# Side-chain swaps in an antibody against an Hpt domain protein

The target is an Hpt domain-containing protein from Abyssibacter: MNQQPACDLVALQELLGDASVVQEICRLFLSSSSEARAGMEHHAQTGDDRAFAREAHKLKGICGNVQAIRLRGICEELELSSESLPSRWTRLQPALDRELTLVRGLIKSTVGN

The starting antibody Fv, numbered sequentially along each chain: VH: QVQLVQSGAEVKKPGSSVKVSCKASGGSVSFFAISWVRQAPGQGLEWMGWISSLFGAINYAQKFQGRVIITADESSNTAYMELNSLKSEDTAVYYCAKPYPVFLPDEDELRISPSDIWGQGTMVTVSS VL: DIVLTQTPLSLPVSLGDQASISCRSSQSLLYSDGNNYLHWYLQKPGQSPKLLIYKASNRESGVPDRFSGSGSGTDFTLKISRVEAEDLGVYFCSQSFRTTSVTFGAGTKLELK

Modelled complex:
Amino acid sequence: MNQQPACDLVALQELLGDASVVQEICRLFLSSSSEARAGMEHHAQTGDDRAFAREAHKLKGICGNVQAIRLRGICEELELSSESLPSRWTRLQPALDRELTLVRGLIKSTVGN
Amino acid sequence: QVQLVQSGAEVKKPGSSVKVSCKASGGSVSFFAISWVRQAPGQGLEWMGWISSLFGAINYAQKFQGRVIITADESSNTAYMELNSLKSEDTAVYYCAKPYPVFLPDEDELRISPSDIWGQGTMVTVSS
Amino acid sequence: DIVLTQTPLSLPVSLGDQASISCRSSQSLLYSDGNNYLHWYLQKPGQSPKLLIYKASNRESGVPDRFSGSGSGTDFTLKISRVEAEDLGVYFCSQSFRTTSVTFGAGTKLELK
């Protein structure tokens, strides 16, 4: 089966038509994903489900900006699952971190960071 | 490149409905937004609404609330605009366009940037 | 709704002239992200609108540098440094400050004297 890419920055540039806009969206992703990931870790440790869900929601949104569809789906499940916070974090964190690493790697190569 | 191709011209009677299609190629309606804008003969542009399946957002202009239905069908890669209870004042060219939504995490808000890609337009004439 | 008032409604020119078109908004278009959500389009007879300037001053890819946008808040200007035949048509300003209520100005027809 044909695999969906982690994100498609060439398609994003074609969609937006302006390299400076793509650069801005990519930089927003790098800074905001770091903040959201750190926030999710913190709130999982303290058991603050509402704050955790808010961070997952923010990460889900910026995944949409860069069309990181698999990562967005993981964030959506982390945000909305009825599983307890410790259970869903333990189950989904490995996939989240794997996909986030892939997406950040592609984006860093685009912005030169 | 993304392209938007619209259905052909239609002639309608007052009180009826019209459903205009906007077929995308070179990209998926699952991932970008579709906006609908109309232009009556010799008049300016009038926004009707937009849809984004990716962000789960639909917005209608207040003027058309209750008369317009905007949908996207991912399996056919086609967006639709249906306008009900047609009046002669609804005679216009109807355009679909592809704006891009951007989520701003600090504001927790979805923004819409303007569209560079437009369909060719669909003339809808409403006459007795 | 945010009302956009364009002046003039008709602008007769000779080729090579400088042209200036004004768009005034009934309320500020400066969003909390520092951007002015005011855009400029050109529509030629029988054609769909073409985006020229987004967010007040950013030229869309492929738009000649003789087009410039300026302004902030409620007052915006589109300038064409040297009008060419391909620039003739109707210019619209548009705002997306409120994504639930996008509006357009009435248009300015740029035409030969």

Every structure and binding outcome here is computed, and none is measured.

## Around the CDR-H3 loop

What happens when heavy-chain F32W, P101L, F103L and P105H go in together?

Prediction: This mutant is far less likely to bind, by the model, so the starting design remains the current lead. Originally, heavy-chain F32 rests on target L15, and P101 grazes target N65. Heavy-chain F103 lies against target K58 and G61, with a backbone hydrogen bond to N65, while heavy-chain P105 nestles among target L28, K58 and I62. The mutant cannot be placed reliably on the target, and no single swap can take the blame.

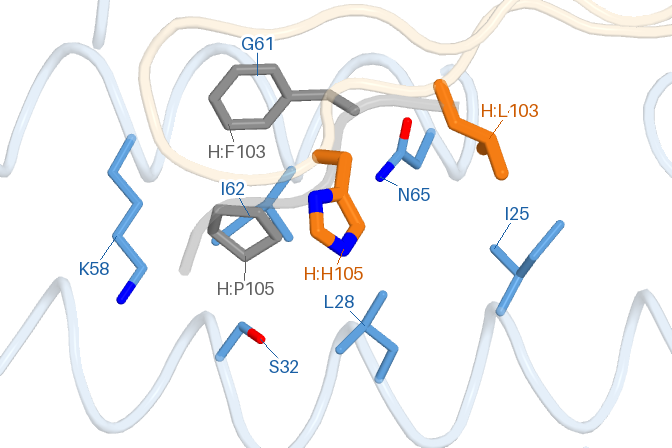
Heavy-chain F103L and P105H near target L28, K58, G61, I62 and N65, with old side chains gray, new ones orange and target residues blue. Dashes in these pictures mark polar contacts in a single prediction; the text follows the consensus of the predictions, so the two can differ.

What does heavy-chain D108P do alone?

Prediction: Binding becomes much less likely. The aspartate hydrogen-bonds to target H57, whereas the proline mutant has no dependable binding position. Proline removes that side-chain bond and also restricts the backbone, which may distort the loop.

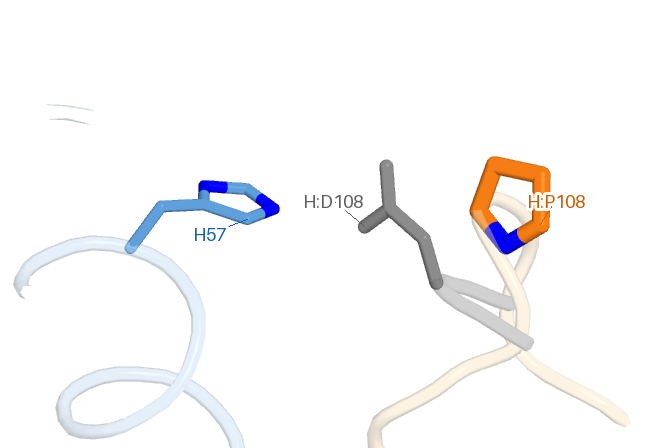
Heavy-chain D108P beside target H57, overlaid on the earlier design's pose.

How about heavy-chain L54M, F103W and D108N with light-chain Y54K?

Prediction: The mutant is about as likely to bind as the current lead, which stays. Heavy-chain M54 keeps leucine's contacts with target G64 and R72 and adds I69. Heavy-chain W103 holds on to target G61 and N65 but loses K58, and heavy-chain N108 lets go of target H57. At light-chain 54, a hydrogen bond to target D18 becomes a salt bridge, and contact with V21 disappears.

Elsewhere, heavy-chain Y100 picks up target L12 and the N65 backbone, and light-chain E60 no longer sits near the like-charged target D18. Gains and losses may cancel. The H57 bond appears dispensable, at least in this combination.

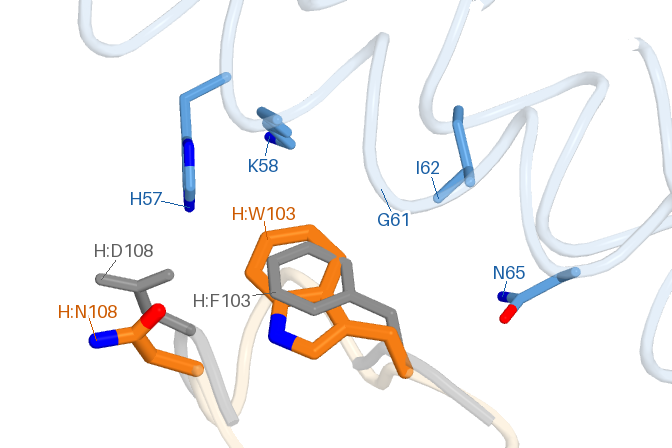
Heavy-chain F103W and D108N with target H57, K58, G61 and N65.

What comes of adding a hydroxyl through heavy-chain F103Y?

Prediction: By the model, this mutant is more likely to bind, and it becomes the current lead. Tyrosine preserves the packing against target K58 and G61 and the backbone hydrogen bond to N65, and it also reaches I62. No new hydrogen bond appears, so the benefit may come from how the ring settles against the helix. Glycine has no side chain, and target G61 leaves room for a flat ring to lie close.

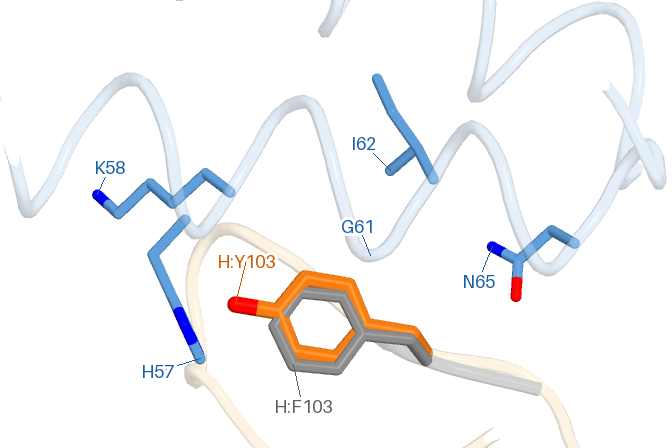
Heavy-chain F103Y with target K58, G61, I62 and N65.

How does one extra carbon, in heavy-chain V102L, play out?

Prediction: The mutant is far less likely to bind than the current lead. Valine sits against target I25, but with leucine the model finds no trustworthy arrangement. Both are hydrophobic, so shape is the probable issue: valine is shorter and branches closer to the backbone.

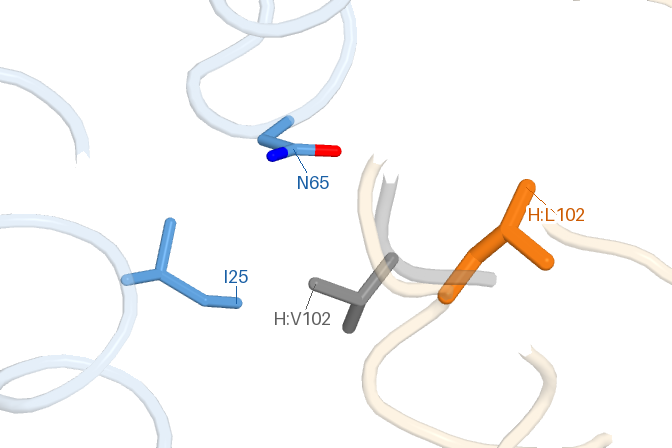
Heavy-chain V102L near target I25 and N65, superimposed on the earlier design's pose.

What if heavy-chain F55N, Y103F and D106Y are combined with light-chain N35H?

Prediction: The modelled likelihood of binding drops sharply, and the current lead stands. Heavy-chain Y106 replaces a negative charge near target E35 with packing and a hydrogen bond. Light-chain H35 hydrogen-bonds to target E24, which asparagine only skimmed. However, heavy-chain F55N gives up target G61 and G64, and Y103F undoes the earlier gain, losing target I62. The lost packing plausibly outweighs the new polar bonds, which must compete with water.

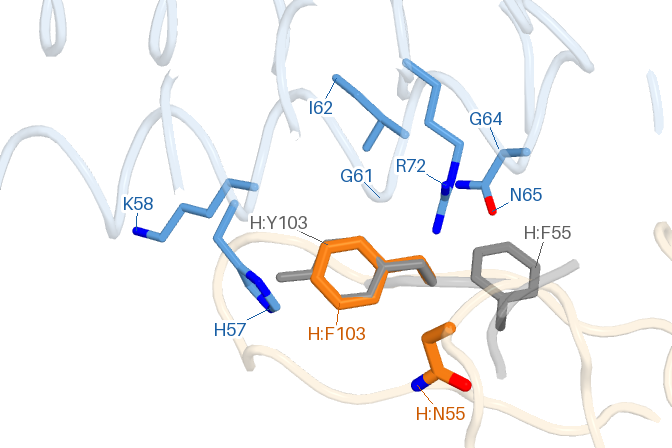
Heavy-chain Y103F and F55N with target K58, G61, I62 and G64.

## Around target L16 and V21

What is the effect of heavy-chain Y100K?

Prediction: Lysine makes binding far less likely. The tyrosine covers target L16 and V21, and the mutant has no well-defined placement. A flexible, charged side chain is probably a poor substitute for a broad ring on this greasy patch.

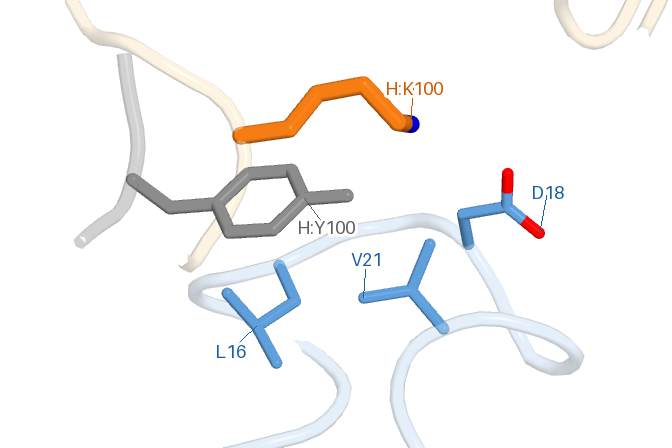
Heavy-chain Y100K near target L16, D18 and V21, overlaid on the earlier design's pose.

Where do heavy-chain Y100I, P101M, Y103F and R111T take the design?

Prediction: This mutant is also much less likely to bind. In the current lead, heavy-chain Y100 and Y103 both press against the target, P101 only brushes it, and R111 has no lasting contact. The mutant's structure is too uncertain to supply new contacts. Isoleucine keeps position 100 hydrophobic, but the accompanying swaps prevent a verdict on it alone.

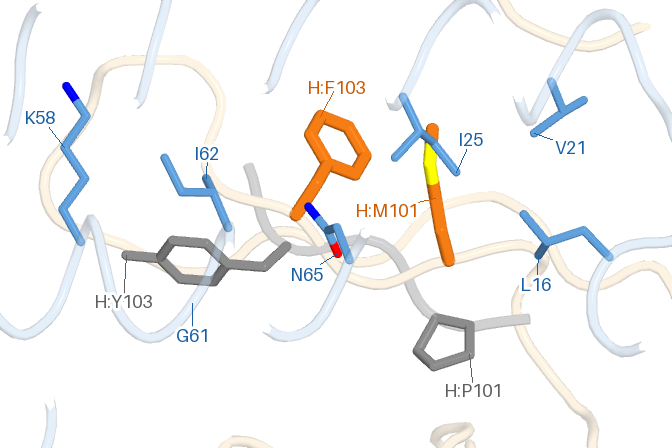
Heavy-chain Y103F and P101M with target I25, K58, G61, I62 and N65.

What about heavy-chain L54F and Y100W alongside light-chain N35L and Y54D?

Prediction: Binding is less likely, by the model, and the swaps are dropped. Heavy-chain F54 adds packing against target I69 and R72. Heavy-chain W100 keeps target L16 but trades V21 for L12 and L15. Light-chain L35 loses a faint touch on target E24, and light-chain D54 loses the hydrogen bond to target D18. An acid is an unpromising partner for another acid, which may contribute, as may leaving V21.

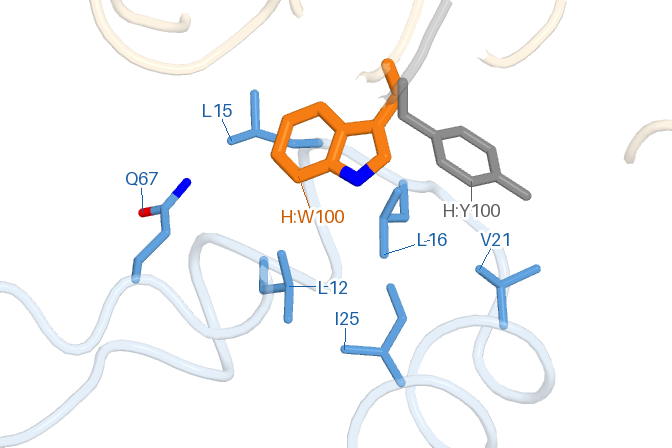
Heavy-chain Y100W with target L12, L15, L16 and V21.

How does the neutral amide of heavy-chain Y100Q fare?

Prediction: The model rates it far less likely to bind. The ring that covered target L16 and V21 is gone, and no reliable complex emerges. Since glutamine is uncharged, lysine's charge is probably not the whole story. Both swaps remove a broad hydrophobic surface.

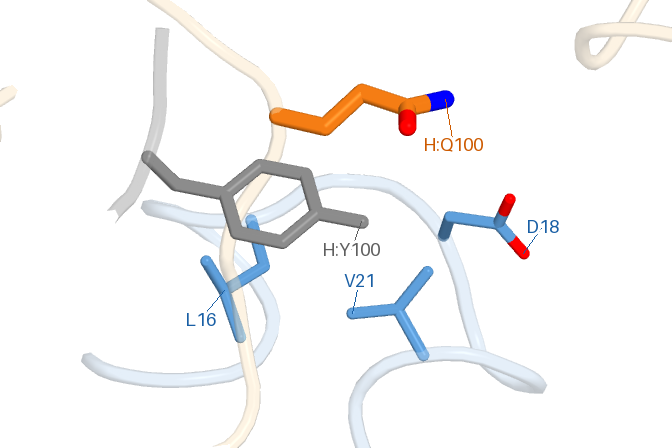
Heavy-chain Y100Q near target L16, D18 and V21, laid over the earlier design's pose.

## Along the target from H57 to R72

What follows from heavy-chain F31M, F32W, L54F and D108T?

Prediction: Together they leave the antibody much less likely to bind. In the current lead, heavy-chain F31 touches target Q67 and I69, F32 meets target L15, L54 engages target G64 and R72, and D108 bonds to target H57. The mutant cannot be positioned with confidence, so contacts do not identify the cause. F32W also appears in the first mutant, but neither case isolates it.

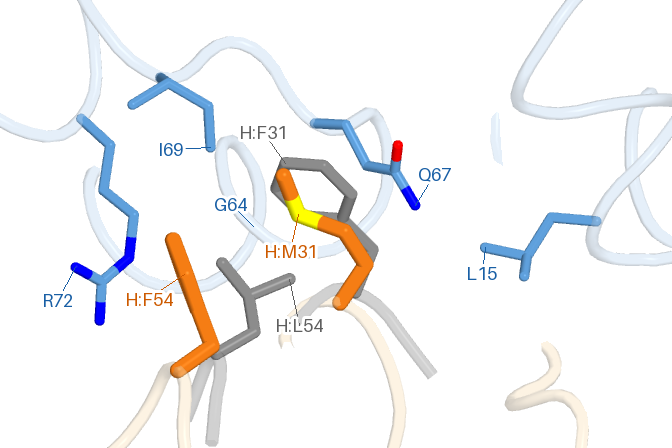
Heavy-chain F31M and L54F near target G64, Q67, I69 and R72, overlaid on the earlier design's pose.

What does an aromatic ring do in heavy-chain D108F?

Prediction: Binding is far less likely than for the current lead. Phenylalanine cannot reproduce aspartate's hydrogen bond to target H57, and the mutant's placement is uncertain. Asparagine also loses that bond, in a mutant that holds level, so this position may simply suit a small polar side chain.

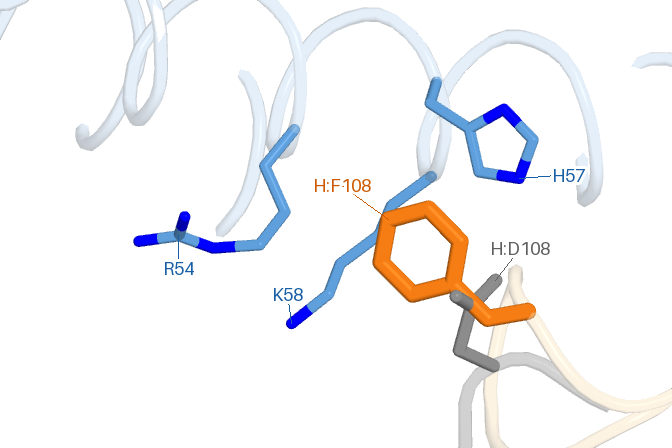
Heavy-chain D108F near target R54, H57 and K58, superimposed on the earlier design's pose.

How do heavy-chain F31K and L54M work out with light-chain E60A and R98K?

Prediction: This mutant is more likely to bind, and all its swaps pass into the current lead. Heavy-chain K31 stays against target Q67 and gains a backbone hydrogen bond there, while giving up I69. Heavy-chain M54 now covers target I69 and packs against R72, retaining the G64 contact and the backbone bond to R72. Light-chain E60A removes a negative charge near target D18, presumably easing repulsion. Light-chain position 98 has no stable contact before or after.

The credit cannot be divided. Heavy-chain L54M also reaches target I69 in an earlier mutant that shows no net gain.

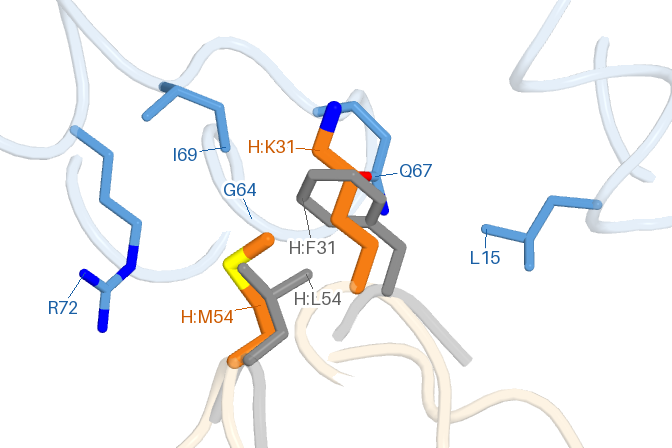
Heavy-chain L54M and F31K with target G64, Q67, I69 and R72.

## The CDR-H2 loop

What happens when heavy-chain G56D introduces a charge?

Prediction: The likelihood of binding is essentially unchanged, so the current lead keeps its glycine. That glycine has no consistent target contact, while aspartate forms a salt bridge with target R72 but also lies near target E76. Attraction and repulsion may offset each other.

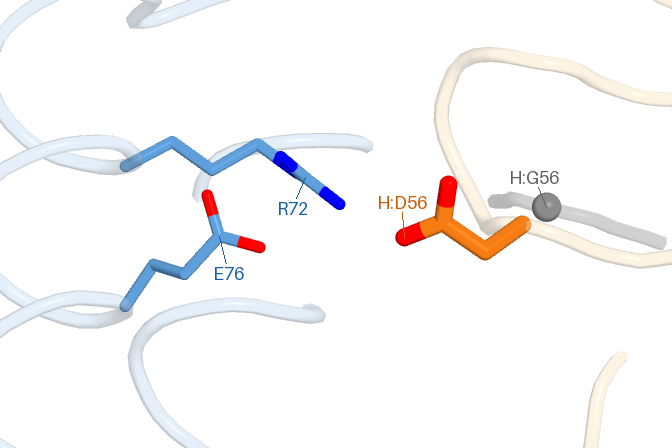
Heavy-chain G56D with target R72 and E76.

What does heavy-chain F55N do by itself?

Prediction: The mutant is less likely to bind, by the model, and is set aside. Phenylalanine lies over target G61 and G64, whereas asparagine makes no persistent contact. These glycines sit about a helical turn apart and probably offer a flat bed for the ring. The same loss may explain part of the earlier decline involving F55N.

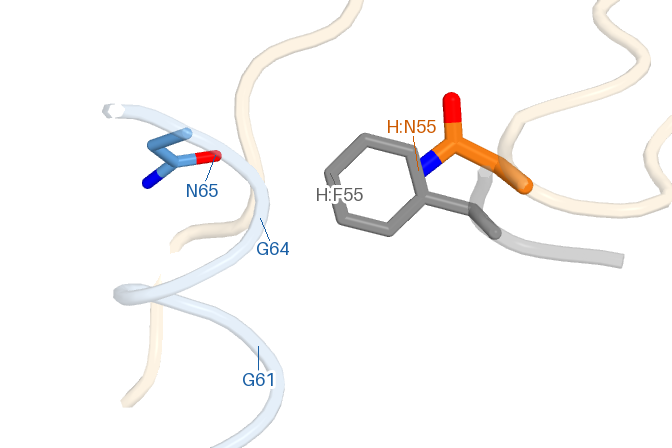
Heavy-chain F55N with target G61, G64 and N65.

## The whole interface

The best design overall carries heavy-chain F31K, L54M and F103Y with light-chain E60A and R98K. By the model, it is far more likely to bind than the starting antibody, and its interface is confidently predicted.

Its sequence: VH: QVQLVQSGAEVKKPGSSVKVSCKASGGSVSKFAISWVRQAPGQGLEWMGWISSMFGAINYAQKFQGRVIITADESSNTAYMELNSLKSEDTAVYYCAKPYPVYLPDEDELRISPSDIWGQGTMVTVSS VL: DIVLTQTPLSLPVSLGDQASISCRSSQSLLYSDGNNYLHWYLQKPGQSPKLLIYKASNRASGVPDRFSGSGSGTDFTLKISRVEAEDLGVYFCSQSFKTTSVTFGAGTKLELK

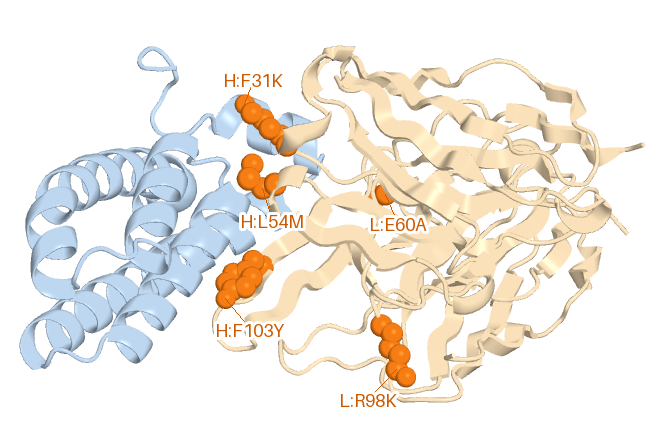
The final complex, with the target pale blue, the antibody pale orange and side chains that differ from the start as orange spheres.

The predictions favor aromatic rings against the target's glycine-bearing helix: phenylalanine at heavy-chain 55 and tyrosine at heavy-chain 103. The tyrosine's contact with target I62 is absent from the final structure, so the reason for its advantage stays uncertain. On the hydrophobic surface of target L16, V21 and I25, they favor the ring of heavy-chain Y100 and the compact V102. Near target H57, they favor a small polar residue such as heavy-chain D108.

Heavy-chain K31 and M54, near target Q67, I69 and R72, are supported only as a package with light-chain A60 and K98. Other contacts persist without being tested singly: heavy-chain F32 and K98 on target L15, heavy-chain P105 among target L28, K58 and I62, and light-chain Y54 on target D18 and V21.

On the heavy chain, the predictions argue against lysine or glutamine at 100, asparagine at 55, leucine at 102, and proline or phenylalanine at 108. More tentatively, they disfavor acids near target D18, and giving up ring packing in exchange for new hydrogen bonds.